# Minibinder variants against a YegS/Rv2252/BmrU family lipid kinase

The target is a YegS/Rv2252/BmrU family lipid kinase from Rossellomorea aquimaris.

Target sequence: MKLAMLIVNPSSGKERGKDYSEHALETMSKMGYKTELRITEGEGDAMDFAREACERKFDFVAAMGGDGTINEAINGIAEQDHRPLFGLIPLGTVNDFARALNIPMKPEEAIDIFKHNHVQKTDVGKINGRYFINIVAVGALAEASFSTPVEQKSKLGPLAYIIEGMKKMKEKQPFELKVHSDHDWEGDALLMLVALTNSVGGMETIAPEAKVNDGKLHVFIIKDIALPHFLLLLPKILSGELAESEHVHYMKVTKLEASSSYKMTANVDGDEGDELPIIIENLKQHLDILVPLTE

Starting binder: DDDDFDIEIELFIDDDGDRVIKMKFNSDMLEFLIDELRDIIDDDDDDDDDDIDEETREEAREMYDELMRSALDTREGDDTVIFLRRRR

All structures and binding outcomes here are computed predictions, with no experimental measurement behind them.

## R86I

In the starting binder, which is the first template, loop residue R86 rests against target T205 and L238. Changing it to isoleucine leaves the ranking about level, so R86 stays. I86 keeps target L238 and trades T205 for P235 and S239, while binder M63 loses target P235. The gains and losses may simply cancel.

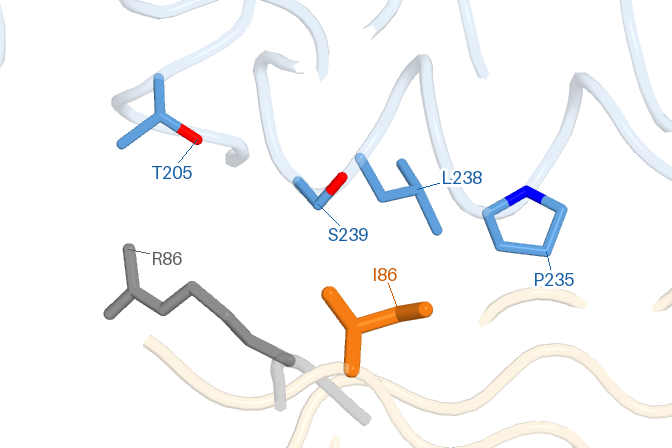
R86I beside target T205, P235, L238 and S239, with the old side chain gray, the new one orange and target residues blue. These views use one predicted model apiece and draw its polar contacts as dashes; a bond that most other predictions lack is treated as absent in the text.

## L37R

Binder L37, on helix 1, touches target L232. With arginine there, the variant is far less likely to bind, by the model, and is dropped. No reliable complex is predicted. A plausible cause is the cost of burying a charge against the target's leucines.

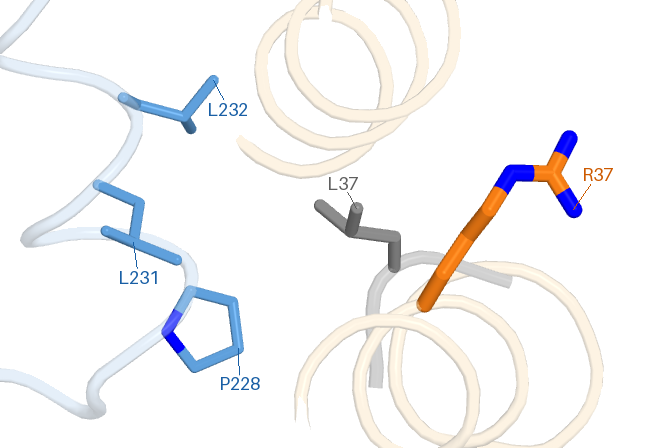
L37R near target P228, L231 and L232.

## L84I

L84, on binder strand 3, only grazes target L234 and L238. The isoleucine variant underperforms in silico and is not kept. I84 meets target P235 and L238, but binder I9 loses target M166 and binder M63 loses target L231. Branching close to the backbone may disturb the neighboring packing.

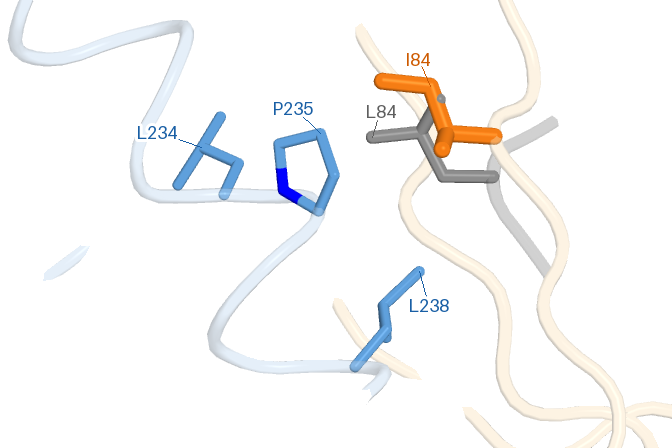
L84I with target L234, P235 and L238.

## R85E

Binder loop residue R85 makes only marginal contact with target L238. Reversing its charge gives a variant that ranks far worse and is discarded. The model finds no convincing placement for it, a loss that such a light contact does not explain.

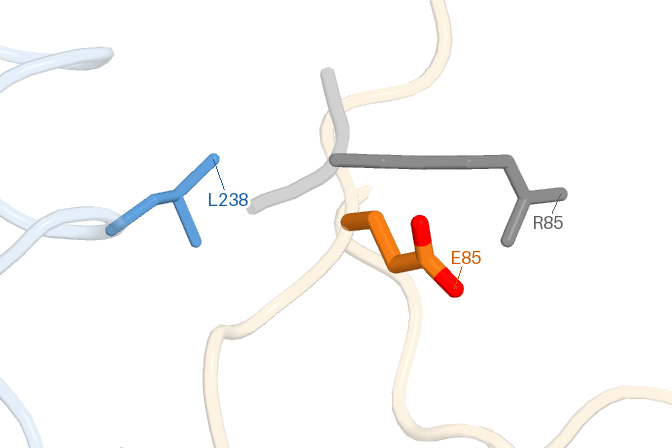
R85E near target L238, with the variant superimposed on the template's pose.

## A60F

A60, on binder helix 2, brushes target L232. Phenylalanine here is inferior by the score, and alanine remains. F60 reaches target P228, H229 and L232, but the binder shifts, and its E55 and E59 lose their salt bridges to target K236. The ring probably needs more room than the original arrangement offers.

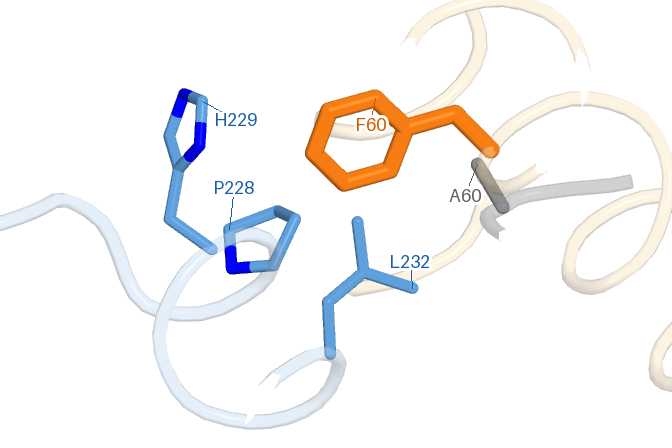
A60F against target P228, H229 and L232.

## I13V, R19Q, I21T and E55M

On binder strand 1, I13 skims target R99. On strand 2, R19 lies against target M203 and forms a salt bridge with E204, while I21 touches target L238. Binder E55, on helix 2, pairs with target K236. With all four changed, the variant ranks worse and is set aside.

The binder repositions, with Q19 hydrogen bonding to the backbone of target L238 and S239, and T21 meeting target P235. Binder V13 and M55 have no lasting partners. Lost charge pairs and a more polar position 21 could both contribute, but their effects cannot be separated.

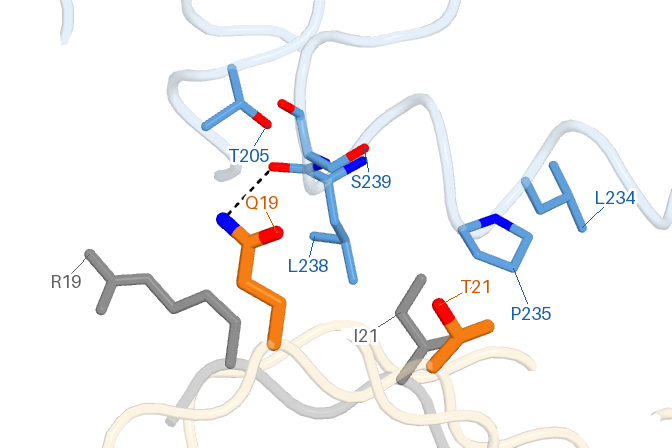
R19Q and I21T near target T205, L234, P235, L238 and S239, with the old binder superimposed on the new pose.

## M63A

From binder helix 2, M63 spans target L231, L232 and P235. The alanine variant underperforms by a wide margin in silico, so methionine stays. No dependable binding pose emerges. Alanine is presumably too short to cover this hydrophobic patch, which suggests that M63 is an anchor.

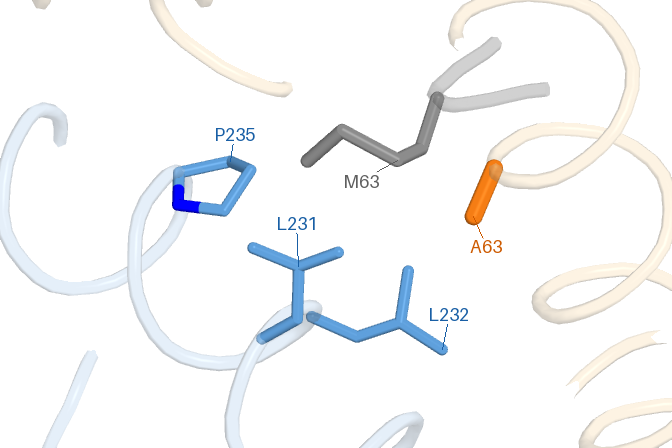
M63A facing target L231, L232 and P235.

## I7Y and M63S

I7, on binder strand 1, contacts target M166 and K167, and binder M63 covers target L231, L232 and P235. The double variant is far inferior by the score and is rejected. It too has no trustworthy docking position. Given the alanine result, small, polar S63 could account for this alone, so the effect of Y7 is unknown.

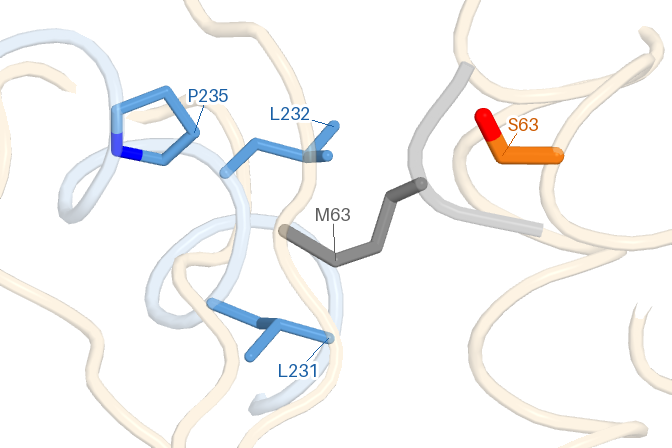
M63S near target L231, L232 and P235, with the variant overlaid on the template's pose.

## R19Q and R69A

Binder R19 touches target M203 and pairs with E204, whereas R69, on binder helix 2, has no consistent target partner. This variant is less likely to bind, by the model, and neither change is kept. Q19 retains only target M203, and A69 stays out of contact. Losing the salt bridge is a reasonable explanation, although an indirect effect of R69A is possible.

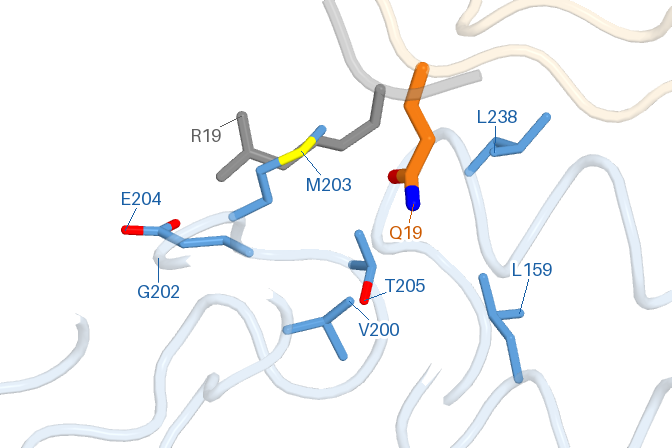
R19Q among target L159, V200, G202, M203, E204, T205 and L238.

## F5M and R86K

Both changes lie in binder loops, where F5 leans on target K170 and R86 on target T205 and L238. The variant outperforms the template in silico and replaces it. M5 makes a backbone hydrogen bond with target K170, and K86 contacts target E204 and L238. The new bond may help, as may a lysine near an acidic residue, but neither change is tested alone.

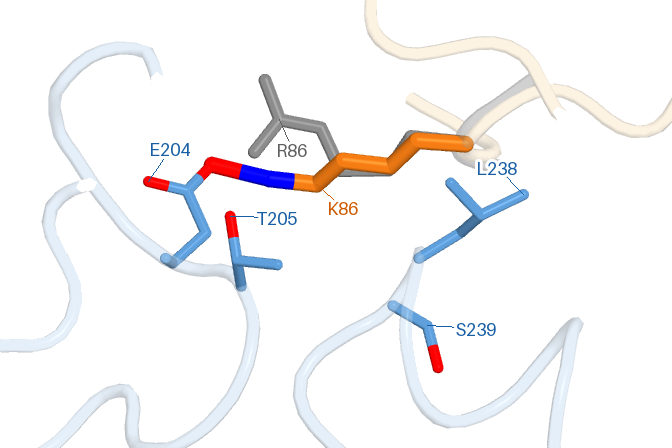
R86K with target E204, T205, L238 and S239.

## E55D

Binder E55 forms a salt bridge with target K236. Shortening it to aspartate makes no clear difference by the score, and the template keeps E55. D55 has no persistent target contact, and binder R19 comes near the like-charged target R99. This salt bridge seems dispensable, perhaps because binder E59 also pairs with target K236.

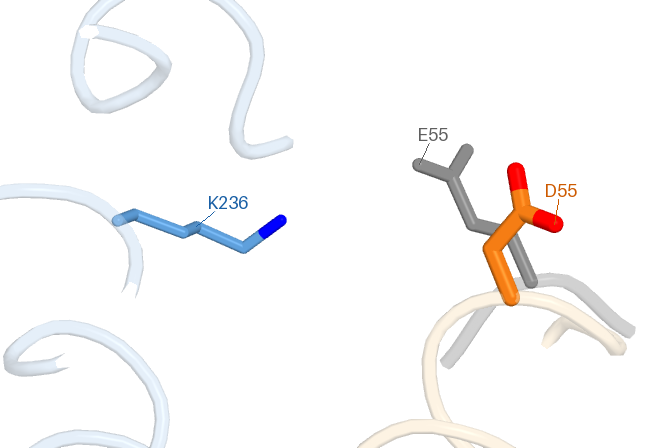
E55D and target K236.

## A60M

This change places a long, flexible side chain where binder A60 lightly touches target L232. The variant ranks worse and is not carried forward. Like phenylalanine, M60 reaches target P228, H229 and L232, and this time binder M63 loses target P235. Both larger residues add contacts yet lower the ranking, which suggests that this position is best left small.

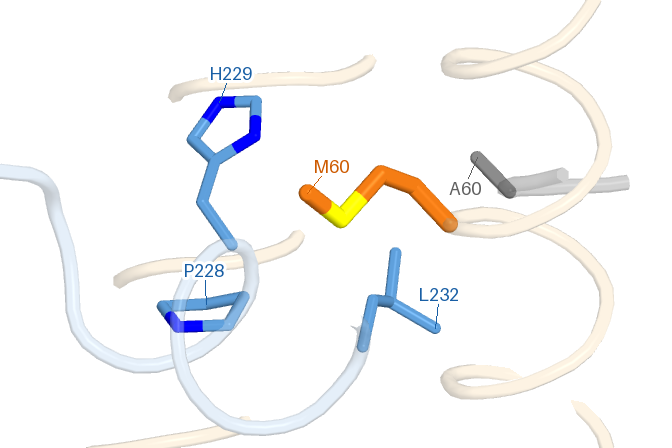
A60M against target P228, H229 and L232.

## L37Y

In the current template, binder L37 just grazes target L232. With tyrosine, the variant is more likely to bind, by the model, and becomes the template. Y37 lies against target P228 and L232 and hydrogen bonds to the P228 backbone, although binder M23 and M63 lose target L231. Tyrosine probably suits the site because its ring covers nonpolar surface while its hydroxyl finds a polar partner, all without the charge that arginine brings.

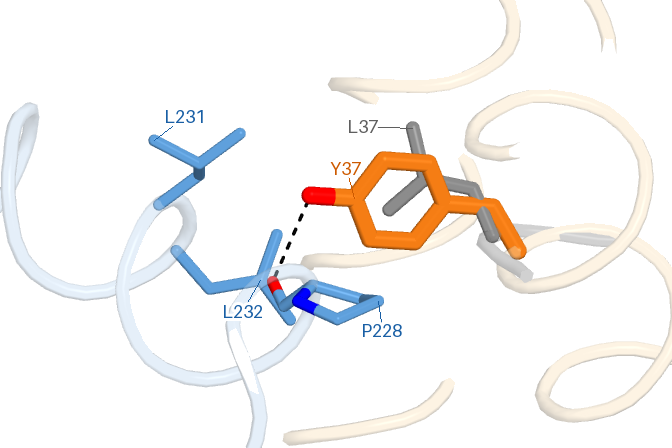
L37Y beside target P228, L231 and L232.

## I9V and I21F

On the binder's strands, I9 contacts target I163, and I21 contacts target L234 and L238. The variant performs about equally in silico, so both isoleucines remain. V9 touches target M166 instead, while F21 keeps the same leucine partners. These positions may tolerate hydrophobic residues of different sizes, or the changes may offset each other.

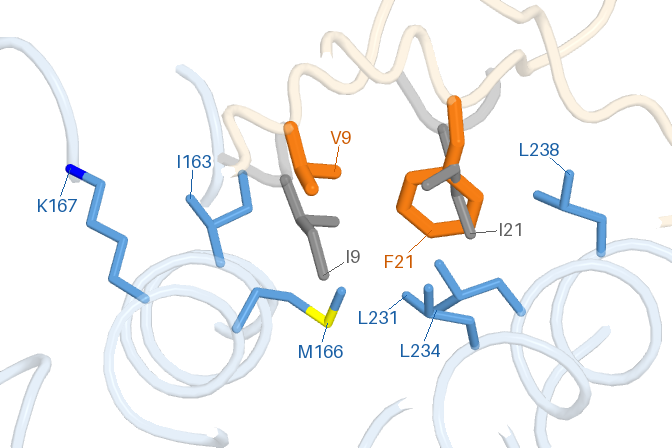
I9V and I21F among target I163, M166, K167, L231, L234 and L238.

## R19Q and Y64F

Binder R19 now touches target M203 without pairing with E204, and Y64, on binder helix 2, has no regular target contact. The variant ranks about the same, and the template is unchanged. Q19 preserves the contact with target M203, F64 makes none, and binder D2 gains a salt bridge with target K170. Glutamine may cost less here because position 19 has no salt bridge left to lose, though the accompanying change also differs.

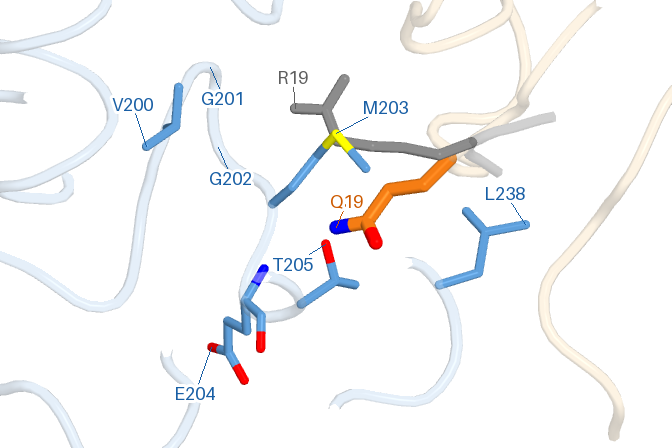
R19Q among target V200, G201, G202, M203, E204, T205 and L238.

## I7L, I13V, F32Y and D53S

On binder strand 1, I7 contacts target L231 and I13 brushes target L156. F32, on binder helix 1, rests on target P228, and binder loop residue D53 sits close to target E246, another negative charge. The combined variant is superior by the score, and all four changes are kept.

L7 reaches both target L227 and L231, while V13 and Y32 keep their predecessors' partners. S53 hydrogen bonds to target E246. Replacing repulsion with a hydrogen bond is an appealing explanation, as is the wider reach of L7, but no variant isolates either.

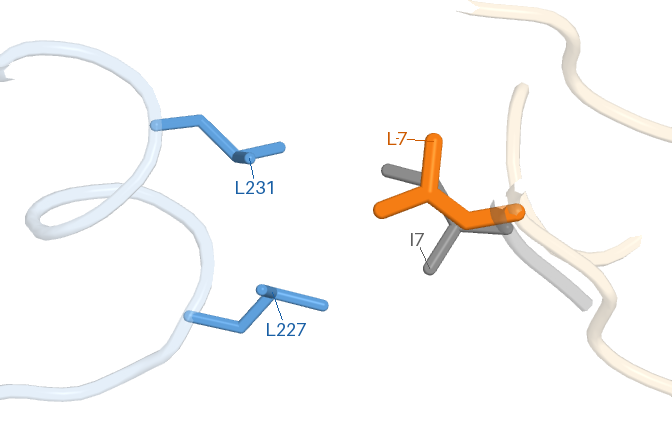
I7L with target L227 and L231.

## The resulting design

The best design overall carries F5M, I7L, I13V, F32Y, L37Y, D53S and R86K. It ranks far better than the starting binder, and its interface is predicted with confidence.

Final binder: DDDDMDLEIELFVDDDGDRVIKMKFNSDMLEYLIDEYRDIIDDDDDDDDDDISEETREEAREMYDELMRSALDTREGDDTVIFLRKRR

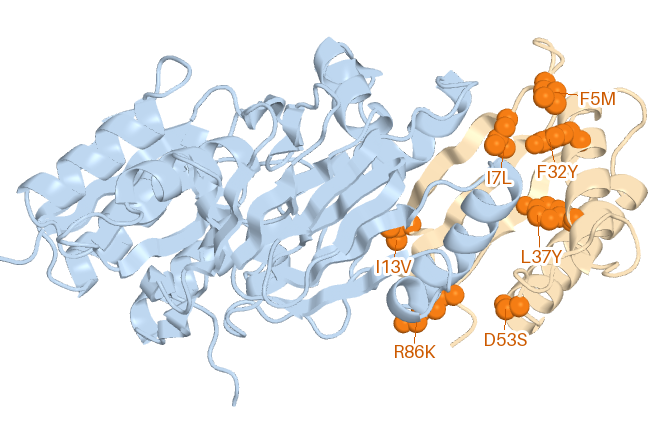
The whole final complex, with the target pale blue, the binder pale orange and side chains that differ from the start as orange spheres.

## What the target wants from a binder

The predictions favor hydrophobic coverage of the target's helical surface from L227 to L238. Binder position 63 appears to need a long nonpolar side chain, such as methionine, over target L232 and P235. At position 37, tyrosine is favored, combining packing with a hydrogen bond to the backbone of target P228. Binder L7, I21, M23, L33 and L84 extend this coverage, while I9 and L11 meet a second patch around target A160, I163 and M166.

Around the edge, the favored design has a neutral hydrogen-bonding residue at binder position 53, facing target E246, although that change is tested only in combination. Binder E55 and E59 pair with target K236, but the E55 bridge appears optional. Arginine is the safer choice at binder position 19, beside target G202 and M203.

On the binder, the predictions argue against shrinking M63, placing arginine at 37, enlarging A60, and swapping L84 for isoleucine or R85 for glutamate. Extra contacts at one position do not assure a better ranking, especially when they come at the expense of existing ones.